The starting design is a 79-residue minibinder that rests its third and fourth helices against a glycosyltransferase, covering a patch of loops and neighbouring helices. All structures and binding effects described here are computed, and none has been measured.

Target sequence: MAEKELSMVISAFNEEKNVENLFKKLINALNKLGINWEIVFINNHSTDMTGELAEHISRRDKRIHLIQRYNRENKDLGSSLREGFKNCTGKYIIIMDADLSHDPEEIKDIFIHRHDADIIIGSRFTKGGKSDMPVTRVIISKTYNFLVNLILDAKVNDITTGFKLYKRNVIDSLKLVNNGFGIHVEILLKAVHKGYTTKEIPIYYRTRTEGKSKLSYARQFKRYAEPVLEMIKIKLGLSED

Starting binder: DDDDDDEYEEELEEMENEEDGKELLQRLIRRLRRRLENGGDDDEETRRDLRILERLEKTGNYDSFRRFLELLRRRRREQ

Structure prediction before any mutation:
């Protein structure tokens, strides 16, 4: 197959109610770009019909590449994304969540800036960015970003967002080990450490269930700390790049 | 071939009239297991369907059973 300009990488767990609408909106948005694109969709150990619905769709569109993860020991997000990256052929990679918290129409806003930096971040917290998250989650997220910037001088307002564009060579140059949600932080911090440039573009983050994710975020806090601790060790000369 | 087209339609009708699909799912699983014991023209498709249904049962995803049946109906119409 011819090399693609853009690979979308999307990992999903139990999204049977969203997957058909997600693909409809994604395909429409990507077609408007007028480029050669692909979608790498990872069904990550879903227990509902996510995998079967995605399979039905992928059989009808050759641009959609489905990875069915049912027999993997590691079921976490980071391991699924790393498998997805190995299956990308695009010059650029955009990661996006499967729950439509980001509007696929905003892909264009990130993509048109692809030449401005090595990493384009769809940021909730840069000027013009918006979020439907509860105020408490916003405060927690901004506090985390402030502390990471203070310790590691990352100069990025929204470190934890999954909605980012990377040049594929950035991903290829990194040794990625995080298995969980910390993968997003790991990629960004390791890339900045290697001297890759970043640019933030304002986006609007929508949540379908307000108040729900405070508990989920707290359970993932330890995993968000891991890539920061790893980067601190690297900067202190206690660990290998 | 006509039997294949109508295979799951009875279950869909019962689910439209029932609030809990657990018994229907378990009956379908038992029916497919018996089909595999007796042999059939498409044992691999039956094994695939059985794996899906057993996953839904094991995880308690009975609401998803309707989606399974609707997906099968949709695929047959598109073939």
């Amino acid at each position: 197959m011819a090399e693609k300009e853009l690979s979308m990488v999307i990992s999903a767990f139990n999204e049977e109610k969203n997957v058909e609408n997600l693909f409809k909106k994604l395909i429409n948005a990507l077609n408007k770009l007028g480029i050669n694109w692909e979608i790498v969709f990872i069904n990550n150990h879903s227990t509902d019909m996510t995998g079967e619905l995605a399979e039905h769709i992928s059989r009808r569109d050759k641009r959609i590449h489905l990875i069915q993860r049912y027999n993997r020991e590691n079921k976490d997000l980071g391991s699924s994304l790393r498998e997805g990256f190995k299956n990308c052929t695009g010059k650029y990679i955009i990661i996006m969540d499967a729950d439509l918290s980001h509007d696929p129409e905003e892909i264009k806003d990130i993509f048109i800036h692809r030449h401005d930096a090595d990493i384009i971040i769809g940021s909730r917290f840069t000027k013009g960015g918006k979020s439907d998250m509860p105020v408490t989650r916003v405060i927690i997220s901004k506090t985390y970003n402030f502390l990471v910037n203070l310790i590691l001088d990352a100069k990025v307002n929204d470190i934890t967002t999954g909605f980012k564009l990377y040049k594929r060579n950035v991903i290829d140059s990194l040794k990625l080990v995080n298995n969980g949600f910390g993968i997003h932080v790991e990629i960004l911090l390791k890339a900045v450490h290697k001297g890759y440039t970043t640019k933030e573009i304002p986006i609007y983050y929508r949540t379908r269930t307000e108040g729900k994710s405070k508990l989920s975020y707290a359970r993932q806090f330890k995993r968000y700390a891991e890539p920061v601790l790893e980067m601190i060790k690297i900067k202190l000369g206690l660990s290998e790049d | 071939d006509d039997d294949d087209d109508d295979e799951y339609e009875e279950e869909l009708e019962e689910m439209e009239n029932e609030e809990d699909g657990k018994e229907l799912l378990q009956r379908l699983i038992r029916r497919l297991r018996r089909r595999l014991e007796n042999g059939g023209d498409d044992d691999e498709e039956t094994r695939r369907d059985l794996r899906i249904l057993e996953r839904l049962e094991k995880t308690g995803n009975y609401d998803s059973f309707r989606r399974f049946l609707e997906l099968l109906r949709r695929r047959r119409r598109e073939q």

The binder's I52, L56 and F68 gather around the target's M49, while polar side chains line the rim, including the binder's R55, which pairs with the target's E52. Each trial swaps binder residues in the best design so far, called the template, and is judged against it.

Trial 1 makes the swap R75Q in helix 4, where the arginine lies near the target's like-charged R59. The variant is more likely to bind, by the model, and becomes the template. Glutamine only grazes the target's H56 and R59, so the gain probably reflects relief of repulsion. The binder's R55 also gains packing and a backbone hydrogen bond with the target's T47.

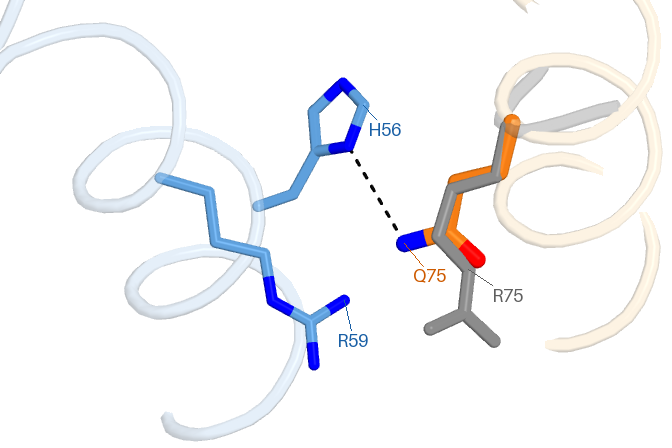
R75Q beside the target's H56 and R59, with the old side chain gray, the new one orange and target residues blue. Each close-up shows one of several predicted models, with close polar atoms joined by dashes; the text follows the consensus of the predictions, so the two can differ.

Trial 2 tests F68M, replacing a helix 4 ring that lies against the target's M49. The swap is expected to reduce affinity sharply. No reliable binding arrangement emerges, perhaps because flexible methionine cannot reproduce the ring's broad, rigid surface.

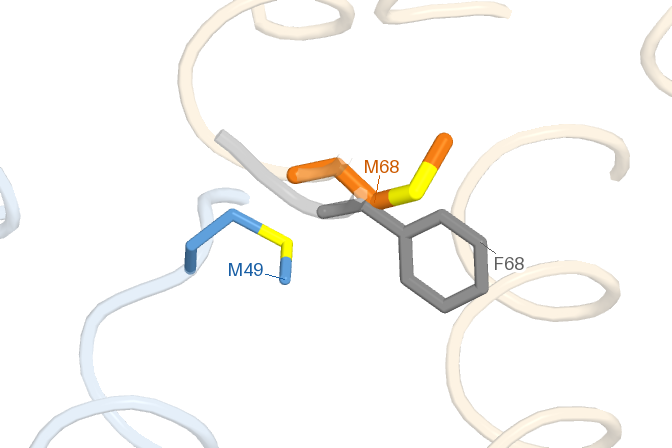
F68M with the target's M49.

Trial 3 combines D42P, R67Y and R74M. The loop residue D42 has no steady target contact, while in helix 4, R67 touches the target's M49 and forms a salt bridge with its E16, and R74 pairs with its E20. By the model, this variant is far less likely to bind and has no dependable position. Losing the salt bridges could matter, but the swaps cannot be separated.

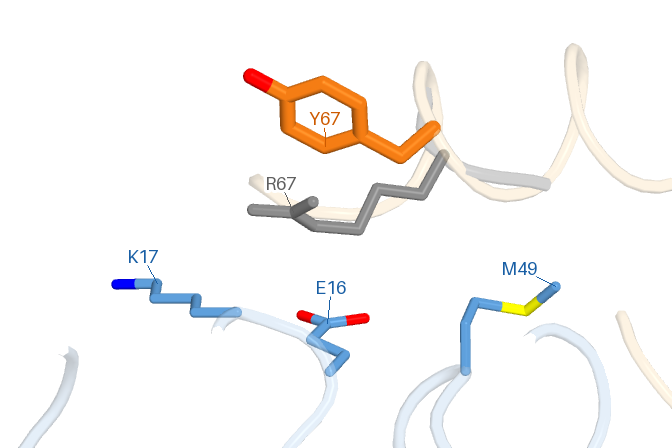
R67Y overlaid on the template's pose, with the target's E16, K17 and M49.

In trial 4, R67Y accompanies E19A, in a loop without steady target contact, and R48K, in helix 3 near the target's R59. A large reduction in affinity is expected. The binder's placement is uncertain, leaving no contacts to explain why.

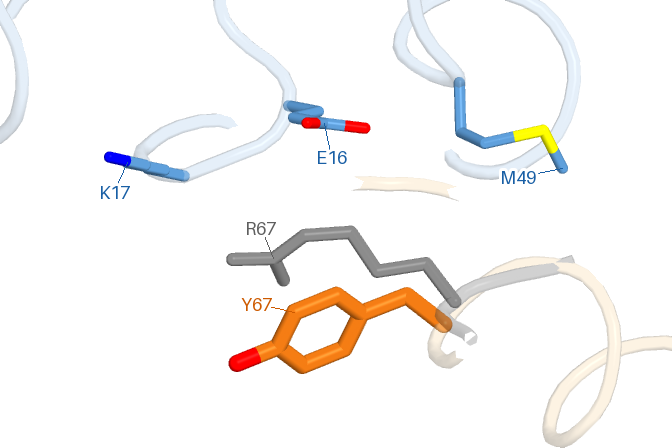
R67Y near the target's E16, K17 and M49, with the variant superimposed on the template's pose.

Trial 5 joins R48K and R67Y with D49N, at a helix 3 position lacking steady target contact. The combination is expected to enhance affinity, and all three swaps enter the template. Y67 packs against the target's E16, K17 and M49, plausibly trading a salt bridge for cover over their nonpolar portions. The binder's K48 still faces a like charge, and its N49 makes no steady contact. Tyrosine is evidently acceptable here, although the contacts do not explain the contrast with trial 4.

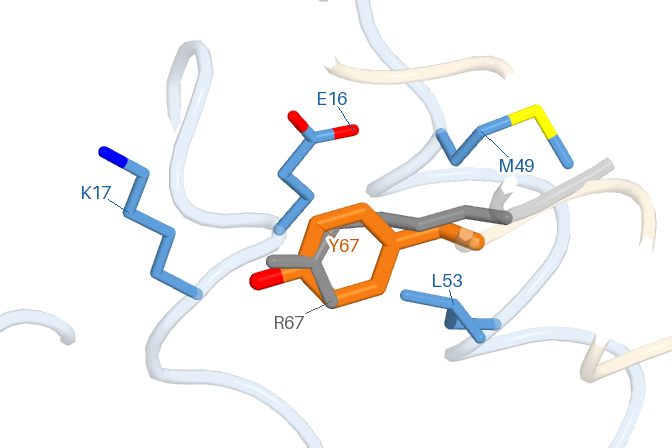
R67Y among the target's E16, K17, M49 and L53.

Trial 6 tests R74M alone, removing the salt bridge to the target's E20. The variant is about as likely to bind, by the model, and the template stands. Methionine packs against the target's H56, while the binder's E70 now lies near the like-charged E20. The new packing may roughly offset the electrostatic cost.

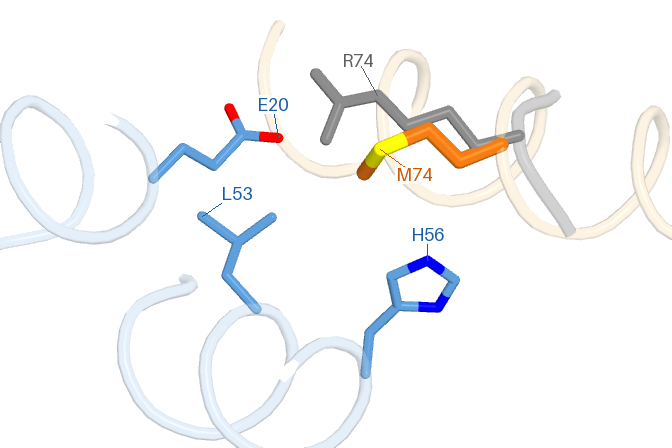
R74M with the target's E20, L53 and H56.

Trial 7 combines R74M with E18D, at a loop position without steady target contact, and T59L, where the helix 3 threonine touches the target's T47. These swaps are expected to reduce affinity greatly, and no credible complex forms. Since R74M alone is neutral, suspicion falls on its companions.

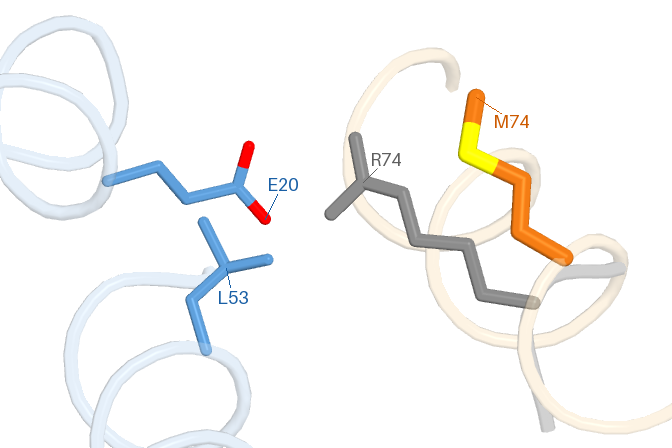
R74M overlaid on the template's pose, near the target's E20 and L53.

Trial 8 places T59L alongside R31S in helix 2 and E70T in helix 4, neither of which replaces a steady target contact. The model makes this variant much less likely to bind and cannot place it reliably. T59L, the only swap at a direct contact, is a plausible cause.

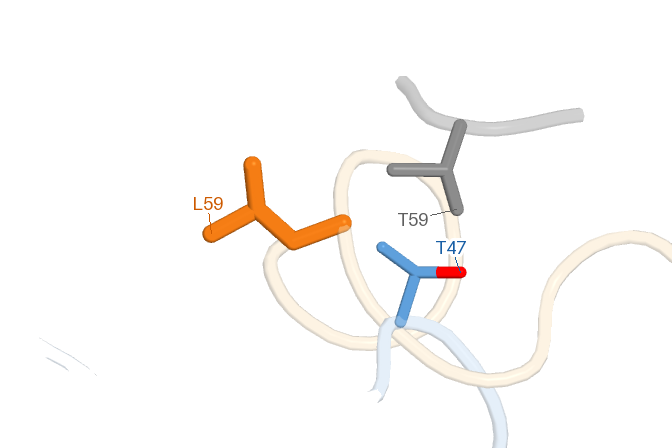
T59L beside the target's T47, superimposed on the template's pose.

Trial 9 introduces R55K, F68I and Q75Y. In the template, R55 hydrogen-bonds to the backbone of the target's T47 and D48 and pairs with its E52, F68 covers its M49, and Q75 skims its H56 and R59. Affinity is expected to fall steeply, with no trustworthy arrangement. Lysine lacks arginine's spread of hydrogen-bond donors and isoleucine lacks a ring, but any of the swaps could contribute.

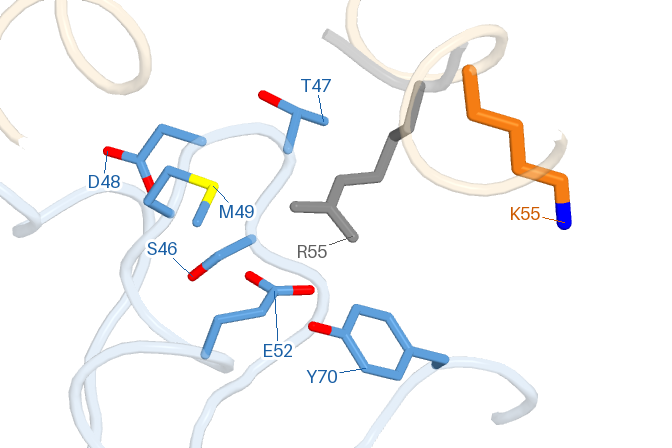
R55K overlaid on the template's pose, with the target's S46, T47, D48, M49, E52 and Y70.

Trial 10 combines I52A, T59L and the reversion Y67R. The binder's I52 touches the target's M49 and E52, T59 its T47, and Y67 its E16, K17 and M49. The result is far less likely to bind, by the model, and finds no settled position. Lost packing may contribute, though T59L again complicates the reading.

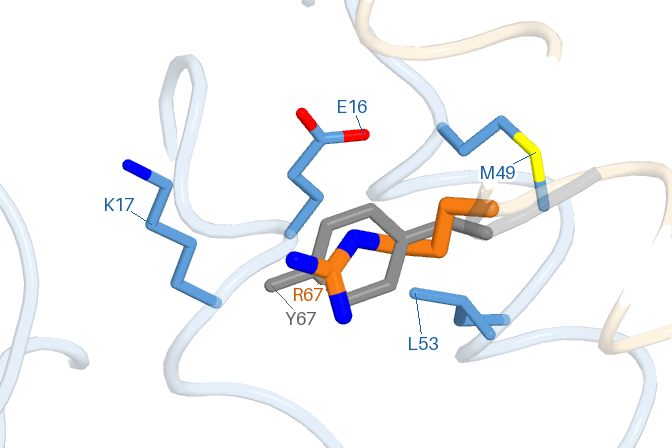
Y67R with the target's E16, K17, M49 and L53.

In trial 11, R74M, which gives up the pairing with the target's E20, joins D6I in helix 1 and F65L in helix 4, both without steady target contact. The set is expected to enhance affinity and becomes the template. M74 again packs against the target's H56, while I6 and L65 remain off the interface. Because R74M alone is neutral, the others may help through the binder's own fold, but the contacts leave this unresolved.

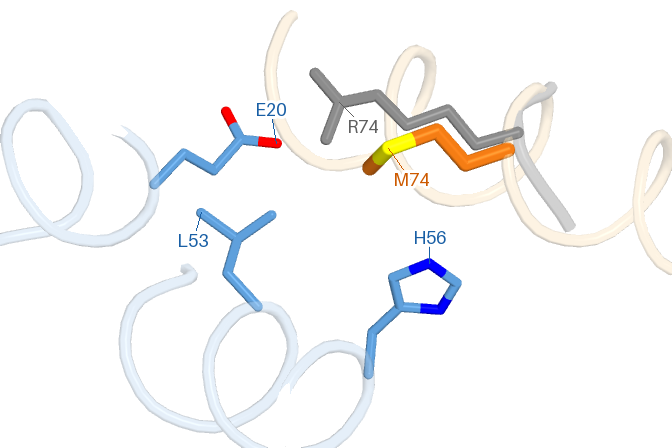
R74M near the target's E20, L53 and H56.

Trial 12 makes S64Y, F68Y and Q75M along helix 4. The serine hydrogen-bonds to the target's E16, the phenylalanine meets its M49, and the glutamine brushes its H56 and R59. By the model, binding becomes much less likely, and placement is unreliable. A ring replacing small serine may crowd the interface, or the hydroxyl added to F68 may suit its nonpolar surroundings poorly.

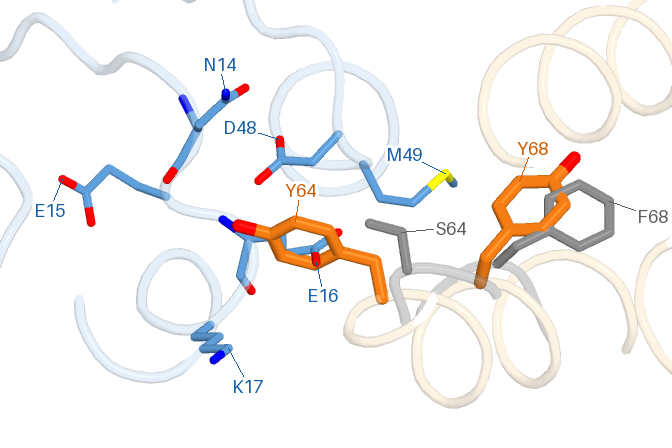
S64Y and F68Y overlaid on the template's pose, with the target's N14, E15, E16, K17, D48 and M49.

Trial 13 tests D43P at the start of helix 3, without steady target contact. Affinity is expected to stay about the same, so the template is retained. Proline makes no steady contact either, and is probably tolerated because a helix's first turn accommodates its ring.

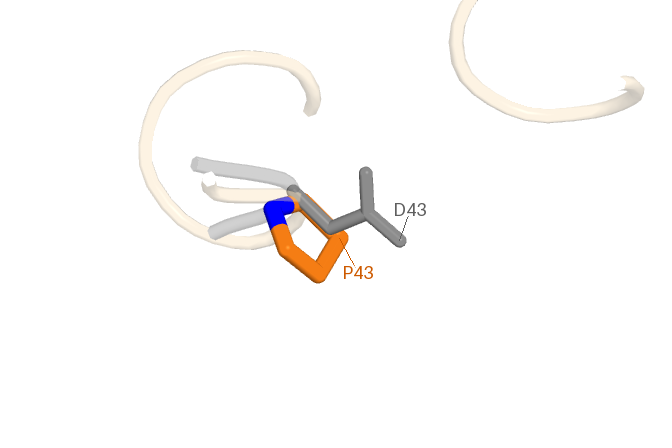
D43P, with no target residue close enough to draw.

Trial 14 combines I52A, beside the target's M49 and E52, with L56I, where leucine touches the target's D48 and M49, and D63E, off the interface in helix 4. This variant is less likely to bind, by the model. A52 keeps its neighbours, but I56 barely reaches M49, and the binder's N61 loses its hydrogen bonds to the target's T47 and its packing on D48. A new salt bridge from the binder's K48 to the target's E55 apparently cannot compensate for the looser centre.

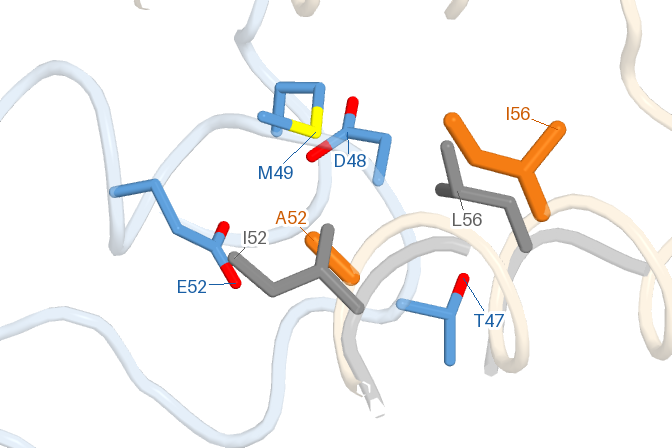
I52A and L56I with the target's T47, D48, M49 and E52.

Trial 15 isolates T59L, replacing the threonine against the target's T47. This swap alone is expected to reduce affinity sharply, leaving no dependable complex. Leucine may be too bulky or too nonpolar for this edge, which could also account for trials 7, 8 and 10.

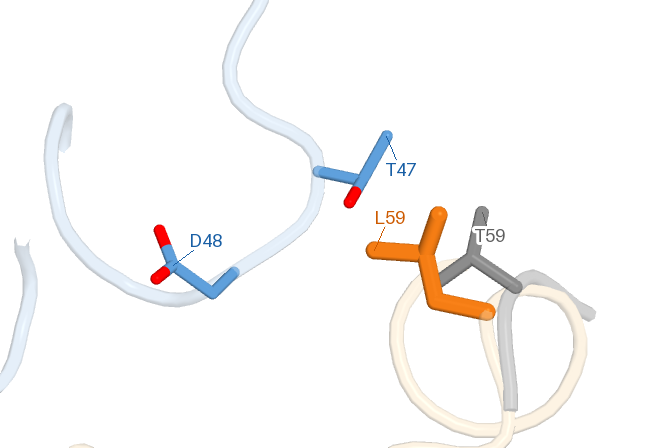
T59L superimposed on the template's pose, beside the target's T47 and D48.

Trial 16 brings together L36A, off the interface in helix 2, I52A, against the target's M49 and E52, and N61Q. The loop asparagine hydrogen-bonds to both the side chain and backbone of the target's T47 and touches its D48. The variant is less likely to bind, by the model. Q61 loses the backbone bond but keeps the rest, and A52 retains its neighbours. The binder's K48 gains a salt bridge to the target's E55, and its E78 packs on the target's H56. Glutamine's extra length and alanine's smaller surface are both plausible costs.

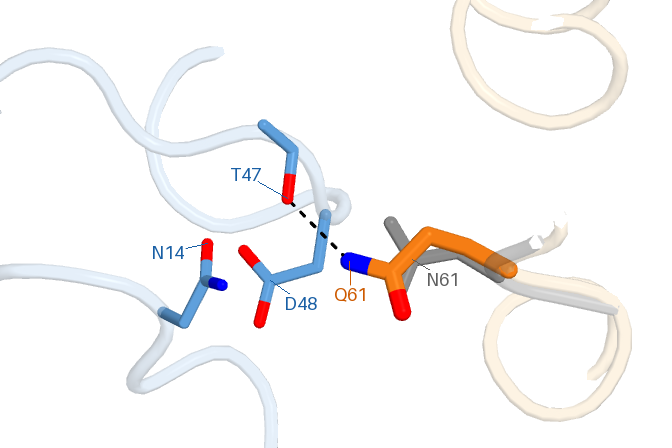
N61Q with the target's N14, T47 and D48.

The best design is the template from trial 11, carrying D6I, R48K, D49N, F65L, R67Y, R74M and R75Q. By the model, it is far more likely to bind than the start, and its interface is confidently predicted.

Final binder: DDDDDIEYEEELEEMENEEDGKELLQRLIRRLRRRLENGGDDDEETRKNLRILERLEKTGNYDSLRYFLELLRMQRREQ

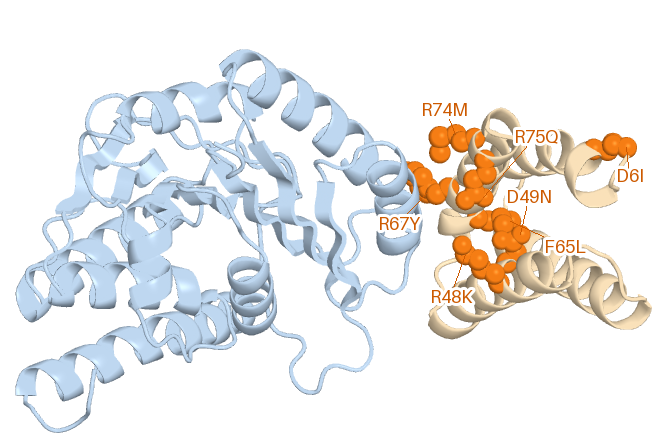
The final complex, with the target pale blue, the binder pale orange and side chains that differ from the start as orange spheres.

For this target, the predictions favor a snug nonpolar cover over its M49, supplied by the binder's I52, L56, F68 and Y67, with L71 and M74 extending the packing to the target's H56. At the target's T47 loop, they favor the binder's small T59 and the hydrogen bonds of N61 and R55. The rim retains polar partners, with the binder's R55, S64 and E78 meeting the target's E52, E16 and R60, respectively. Binder position 75, near the target's R59, does better with glutamine than with arginine. The clearest swaps to avoid are T59L and F68M, while shrinking I52 is also disfavored, though only on evidence from combined swaps.